User: The target is precorrin-2 dehydrogenase from a Rhodospirillaceae bacterium.

Target sequence: MLPIQLDTARLSFAVVGRGSAAIRKIKTLRDAGAENLTVFTDEPDPSLEDAAGDNLVNHRPGDAELAAVHLVVSASLEPEEEVALAERCRALRMLVNIEDRPPFCDVHLPAVLRRGDLTLTISTNGCAPGLAGLLRRHLERMLGPEWEGRIDEVAEVRAG

Starting minibinder: GLLIIINLPVGDDGDESEKQREKKFKLMKEIMKKVLTAMLEVFIEEGMSPEAIEKVKMMLKMLN

Model: All structures and binding outcomes here are predictions, with no measured affinities behind them.

User: What does L8P+E45W do to the binder? Its loop residue L8 rests against target L118 and I151, and its helical E45 hydrogen-bonds to target H138.

Model: The predicted effect is strongly negative, and the complex cannot be modelled reliably. Proline may distort the loop, or tryptophan may crowd the helix contact. The start remains the baseline.

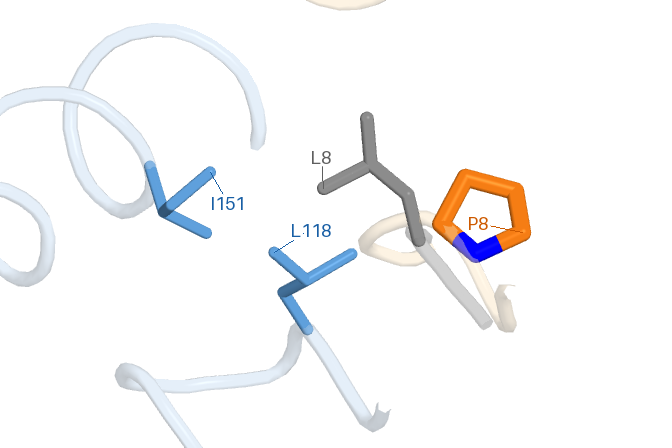
L8P beside target L118 and I151, with the old side chain gray, the new one orange and target residues blue. Throughout, dashed lines are the polar contacts of just the one model drawn; some don't hold up in repeat predictions, and the text doesn't count them.

User: And L2F+E41K? L2, near the N-terminus, touches target L135. Helical E41 contacts target H138 and M142 and forms a salt bridge with R141.

Model: This is expected to be a weaker binder. F2 adds target I122, T124 and L131, but K41 only grazes H138. Replacing the salt bridge with like charges probably outweighs the extra packing.

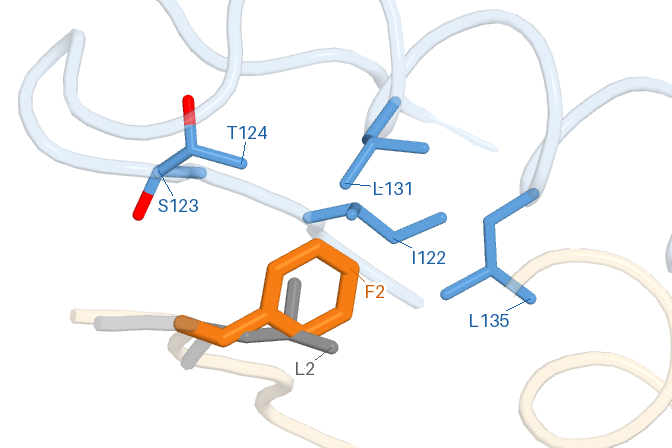
L2F with target I122, T124, L131 and L135.

User: What about D12S+Q20F? Loop residue D12 has no lasting contact, and helical Q20 touches target V157.

Model: The pair is predicted to strengthen binding and becomes the baseline. F20 spreads over target V154, V157 and R158, while S12 brushes R158. Binder V10 also gains target V154 and A155. Burying more nonpolar surface plausibly helps, though neither mutation appears alone.

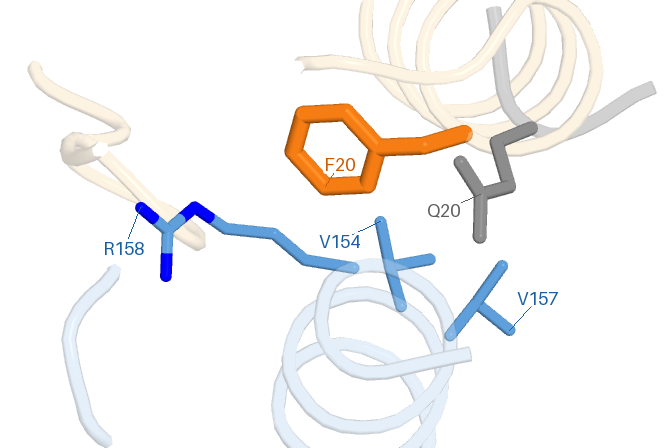
Q20F with target V154, V157 and R158.

User: How does I4V+N7Y fare? Both lie in the binder's strand, where I4 touches target I122 and N7 makes a backbone hydrogen bond with target T119.

Model: Predicted binding is essentially unchanged, so the baseline stays. V4 retains I122, and Y7 keeps the backbone bond while lying across target Q5, T119 and T121. The mutations may offset each other, or both may matter little.

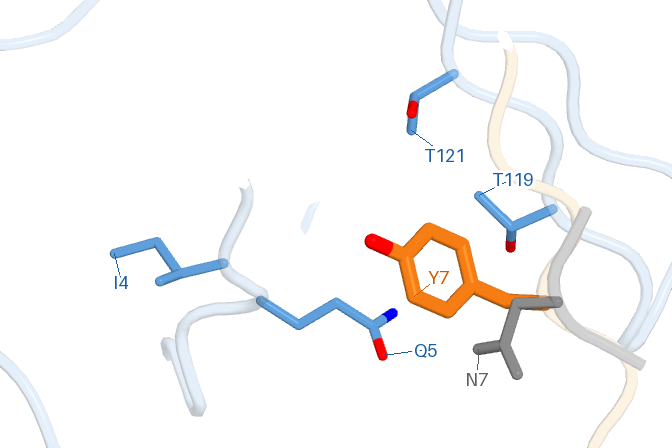
N7Y with target Q5, T119 and T121.

User: Consider D13E+E46F. Loop residue D13 has a backbone hydrogen bond to target R158, and helical E46 touches target L134.

Model: The computed effect is about neutral, and neither is kept. E13 preserves the bond, which needs no particular side chain. F46 shifts to target A128 and L131 while binder E45 picks up L134, with no evident net benefit.

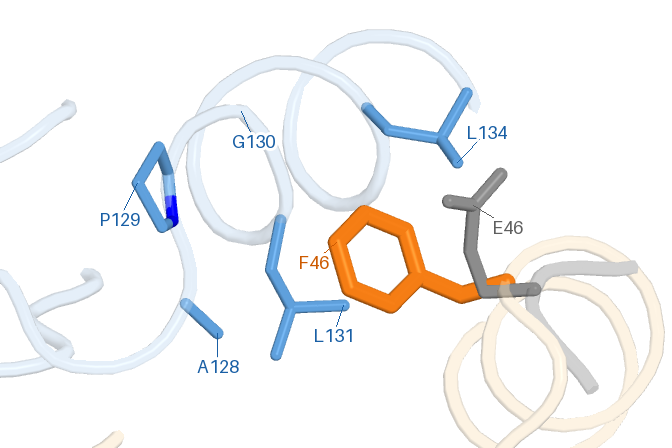
E46F with target A128, L131 and L134.

User: What happens with L27Y+E41S? In the helix, L27 sits against target W147, I151 and V154, while E41 engages target H138, R141 and M142.

Model: It is expected to hurt and is dropped. Y27 hydrogen-bonds to target E153 and reaches R150 but leaves I151, and S41 scarcely meets H138. Both replacements of E41 remove its salt bridge, suggesting that the acid matters, although tyrosine may also disturb the nonpolar packing here.

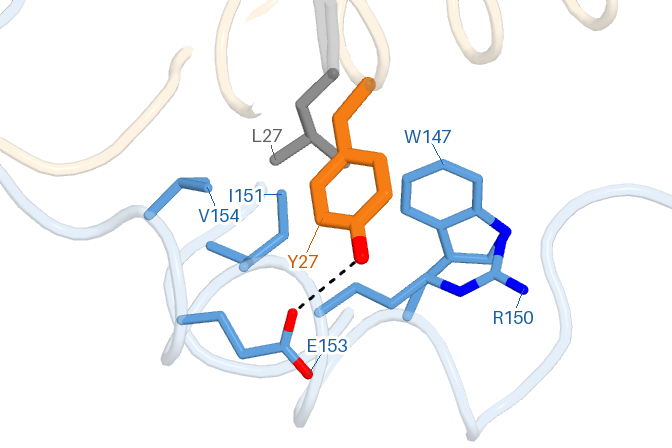
L27Y with target W147, R150, I151, E153 and V154.

User: And I4V+L8V? Strand residue I4 contacts target I122, and L8, just past the strand, contacts target L118 and I151.

Model: This is computed to be unfavorable, leaving the baseline in place. V4 still meets I122, but V8 hardly reaches either partner. Valine is probably too short at position 8, though I4V may share the cost.

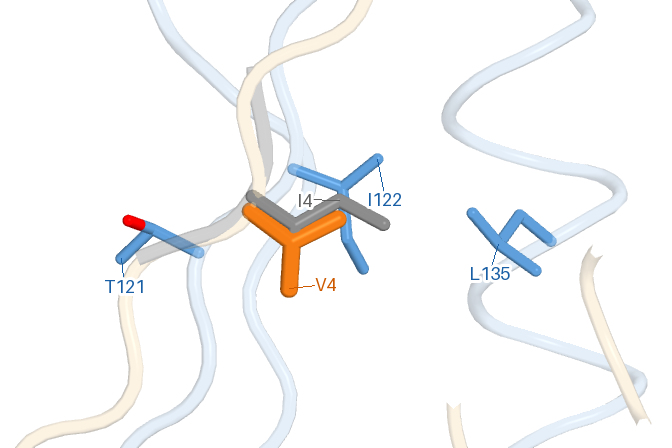
I4V with target T121, I122 and L135.

User: What does G1H+I31W do? Terminal G1 skims target S123, T124 and N125, and helical I31 nestles against target L118 and W147.

Model: It is predicted to weaken binding greatly, with no dependable bound structure, and is discarded. Tryptophan may be too bulky for the space around I31, but histidine's part is unknown.

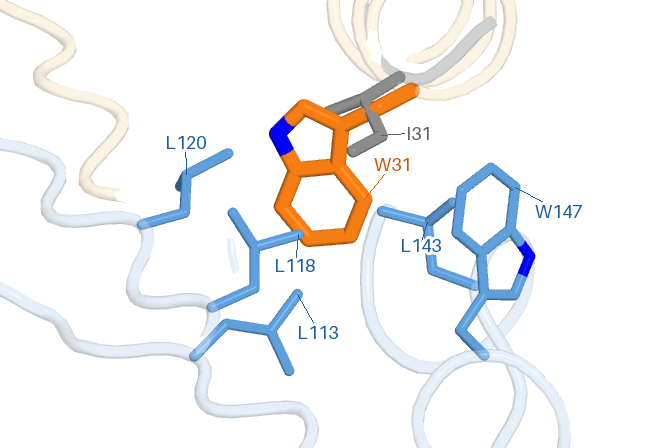
I31W with target L118, L120, L143 and W147.

User: How about K24D+I31P, both in the helix? K24 lightly touches target V154, and I31 meets target L118 and W147.

Model: A much weaker binder is expected, and its placement is uncertain, so the baseline holds. Proline lacks the amide hydrogen that a helix needs and likely disrupts it, though D24 could contribute.

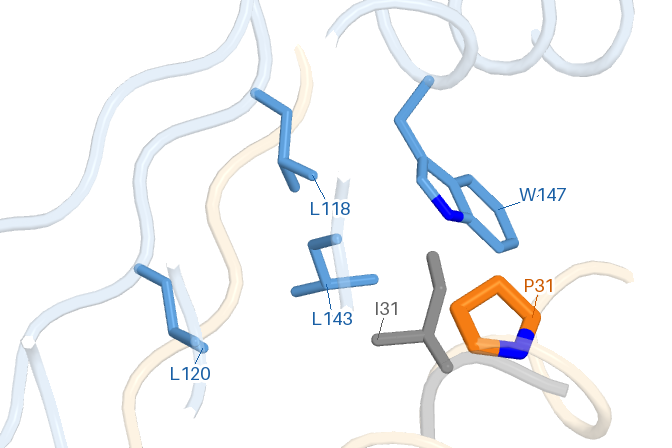
I31P with target L118, L120, L143 and W147.

User: What of V10F+E46K? Loop residue V10 touches target V154 and A155, and E46 touches target L134.

Model: The predicted effect is positive, making this the baseline. F10 keeps both partners and adds target I151 and a backbone hydrogen bond to R158, while K46 stays on L134. Binder P9 takes over from L8 against I151. The ring likely covers this nonpolar patch better, though the charge reversal may also count.

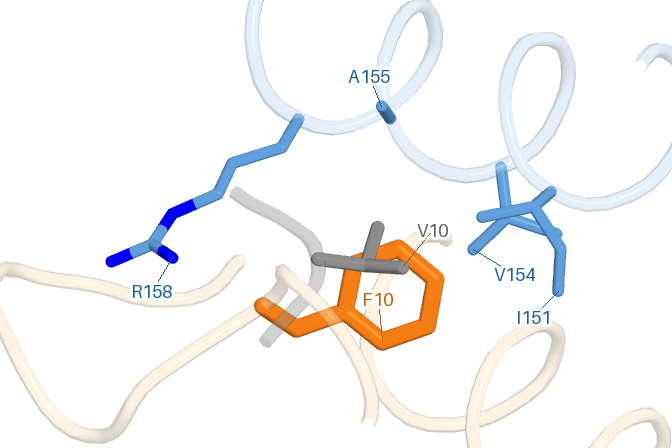
V10F with target I151, V154, A155 and R158.

User: And I4V+F10V? I4 now contacts target I122 and L135, while F10 engages target I151, V154, A155 and R158.

Model: Binding is predicted to weaken, so the baseline stands. V4 loses L135, and V10 loses I151 and the R158 bond. The smaller side chains presumably leave nonpolar surface uncovered.

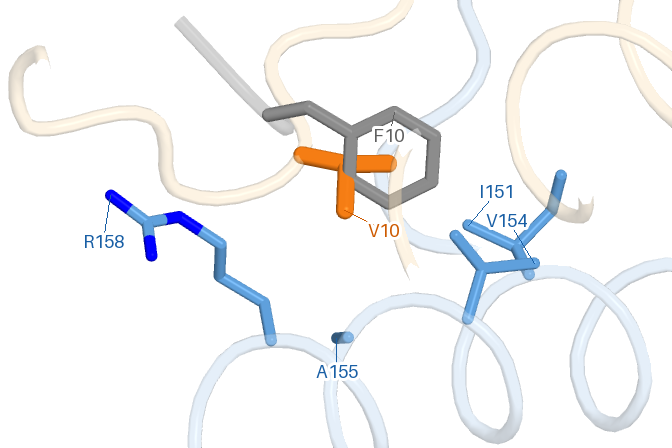
F10V with target I151, V154, A155 and R158.

User: What about N7Y+E16A? N7 pairs with target T119 through the backbone, and loop residue E16 has no persistent contact.

Model: This is computed to be favorable and becomes the baseline. Y7 again adds packing on target Q5, T119 and T121. A16 just brushes target R158, to which binder S12 gains a backbone hydrogen bond. Tyrosine may reinforce the strand pairing, but N7Y was neutral alongside I4V, so E16A may matter too.

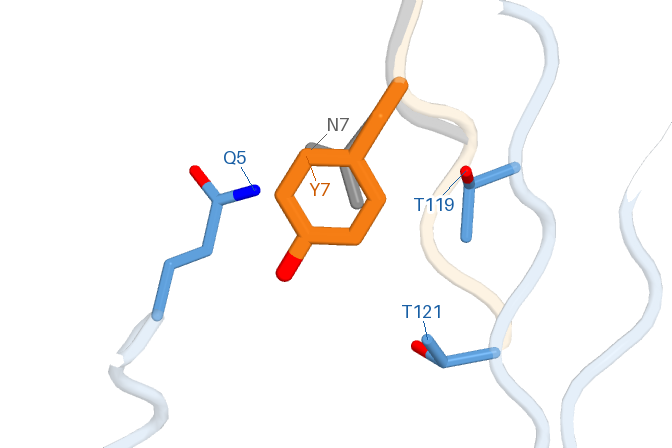
N7Y with target Q5, T119 and T121.

User: What does I4V+F10V do on this baseline? I4 still touches target I122 and L135, and F10 target I151, V154, A155 and R158.

Model: Little change is expected this time, and the baseline is retained. The valines lose the same contacts as before, while binder F20 regains target V157. The contacts do not clearly explain the different outcome, so the value of I4 and F10 seems to depend on context.

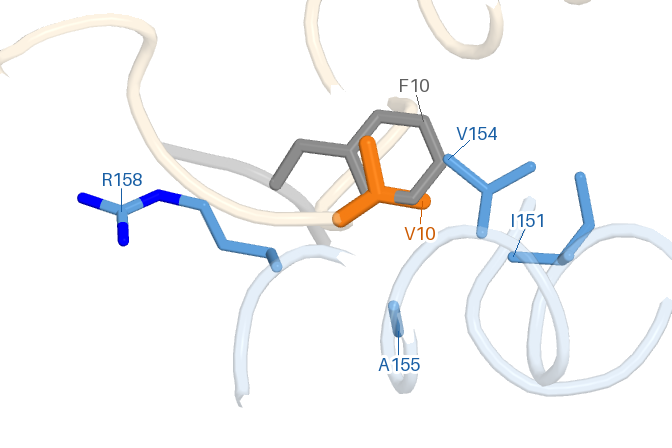
F10V with target I151, V154, A155 and R158.

User: How does F10M+K24D fare? F10 covers target I151, V154 and A155 and bonds to R158, while K24 grazes target V154.

Model: It is expected to hurt badly and is set aside. D24 forms a salt bridge with R158, but M10 has no stable contact. Binder S12 loses its R158 bond, and F20 loses V154. Since valine can be tolerated at position 10, losing the ring seems an incomplete explanation, and D24 may draw R158 away from the loop.

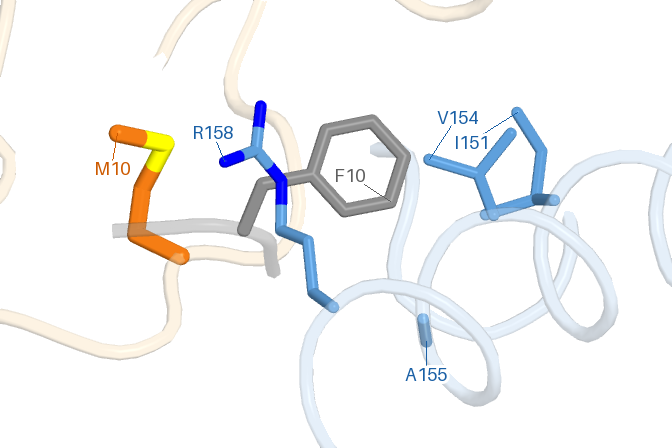
F10M with target I151, V154, A155 and R158.

User: And P9Y+V35H? Loop residue P9 touches target D117 and I151, and helical V35 touches target L139.

Model: The pair is computed to be highly unfavorable and is not kept. No reliable complex emerges. Losing proline may loosen the loop, and polar histidine may suit the L139 surface poorly.

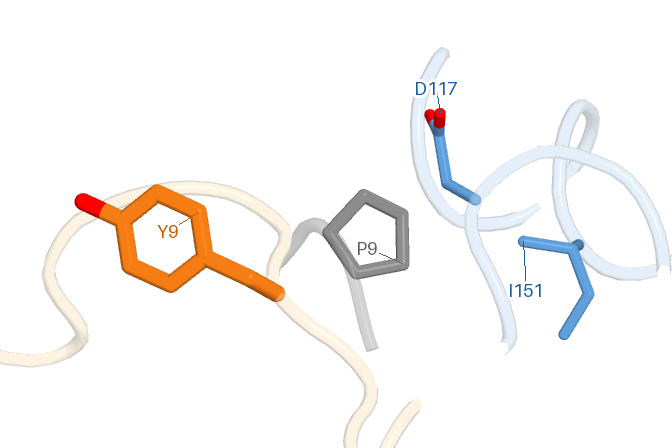
P9Y with target D117 and I151.

User: What about V35Y+A38H? V35 faces target L139, and A38, one helical turn along, faces target H138, L139 and M142.

Model: The predicted effect is severely negative, with no trustworthy binding arrangement, so the baseline stays. Two rings replacing small side chains probably hold the helices apart.

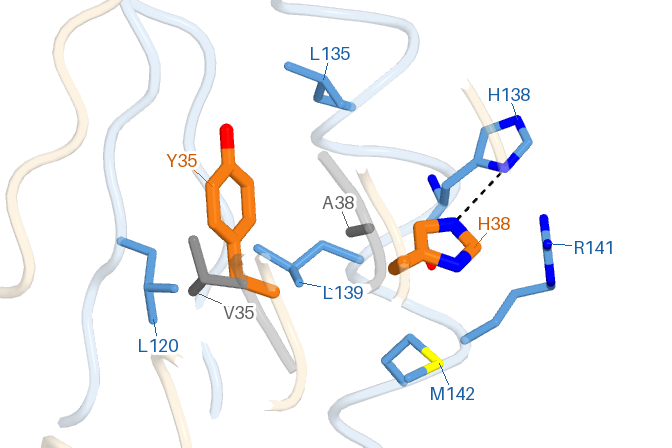
V35Y and A38H with target L135, H138, L139 and M142.

User: And I31Q+A38Y? I31 lies against target L118 and W147, and A38 against target H138, L139 and M142.

Model: This is expected to be a far weaker binder, again without a dependable model, and is dropped. Glutamine would bring a polar group into a hydrophobic spot, and tyrosine likely overfills alanine's space. Either could be responsible.

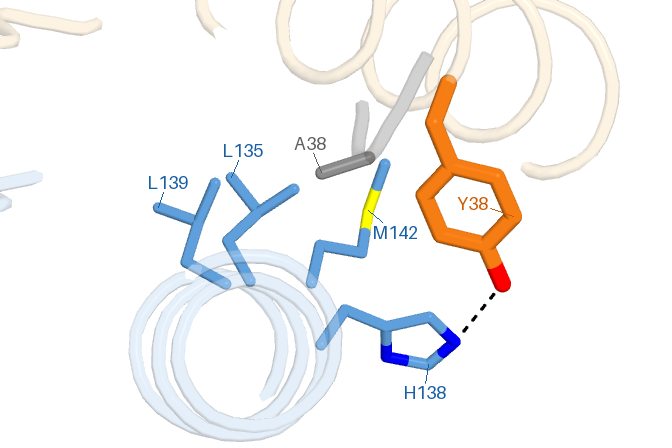
A38Y with target L135, H138, L139 and M142.

User: Which design is best overall, and what does this target want?

Model: The best carries N7Y+V10F+D12S+E16A+Q20F+E46K. It is predicted to bind far more strongly than the start, with a confidently modelled interface.

Its sequence is: GLLIIIYLPFGSDGDASEKFREKKFKLMKEIMKKVLTAMLEVFIEKGMSPEAIEKVKMMLKMLN

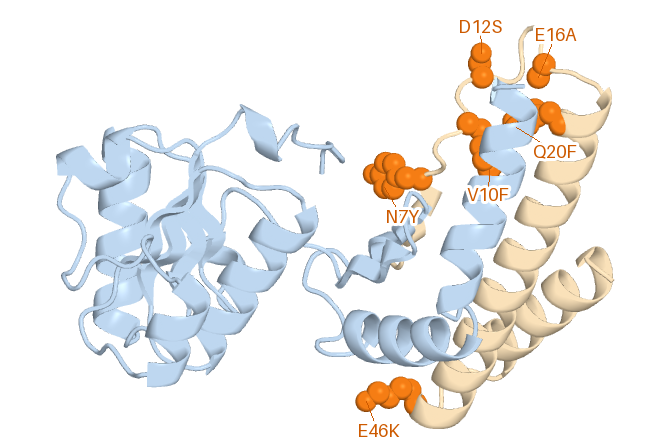
The final complex, with the target pale blue, the binder pale orange and side chains that differ from the start as orange spheres.

The predictions favor a binder strand whose residues 3, 5 and 7 pair through the backbone with target S123, T121 and T119. Nonpolar I4, I6 and L8 pack alongside, and tyrosine suits position 7.

In the binder's helix, they favor aliphatic L27, I31 and V35 and a small A38 against the hydrophobic surface around target L139, M142, W147 and I151. Acidic E41 and E30 complement target R141 and R150. Aromatic rings are accommodated at binder positions 10 and 20, over target V154 and its neighbors, with the binder's loop backbone bonding to target R158.

The predictions argue against bulky or polar replacements at binder positions 31, 35 and 38, proline at 8 or 31, shortening L8, removing the acid at 41 and aspartate at 24. Because every mutation comes paired with another, these individual preferences remain inferences.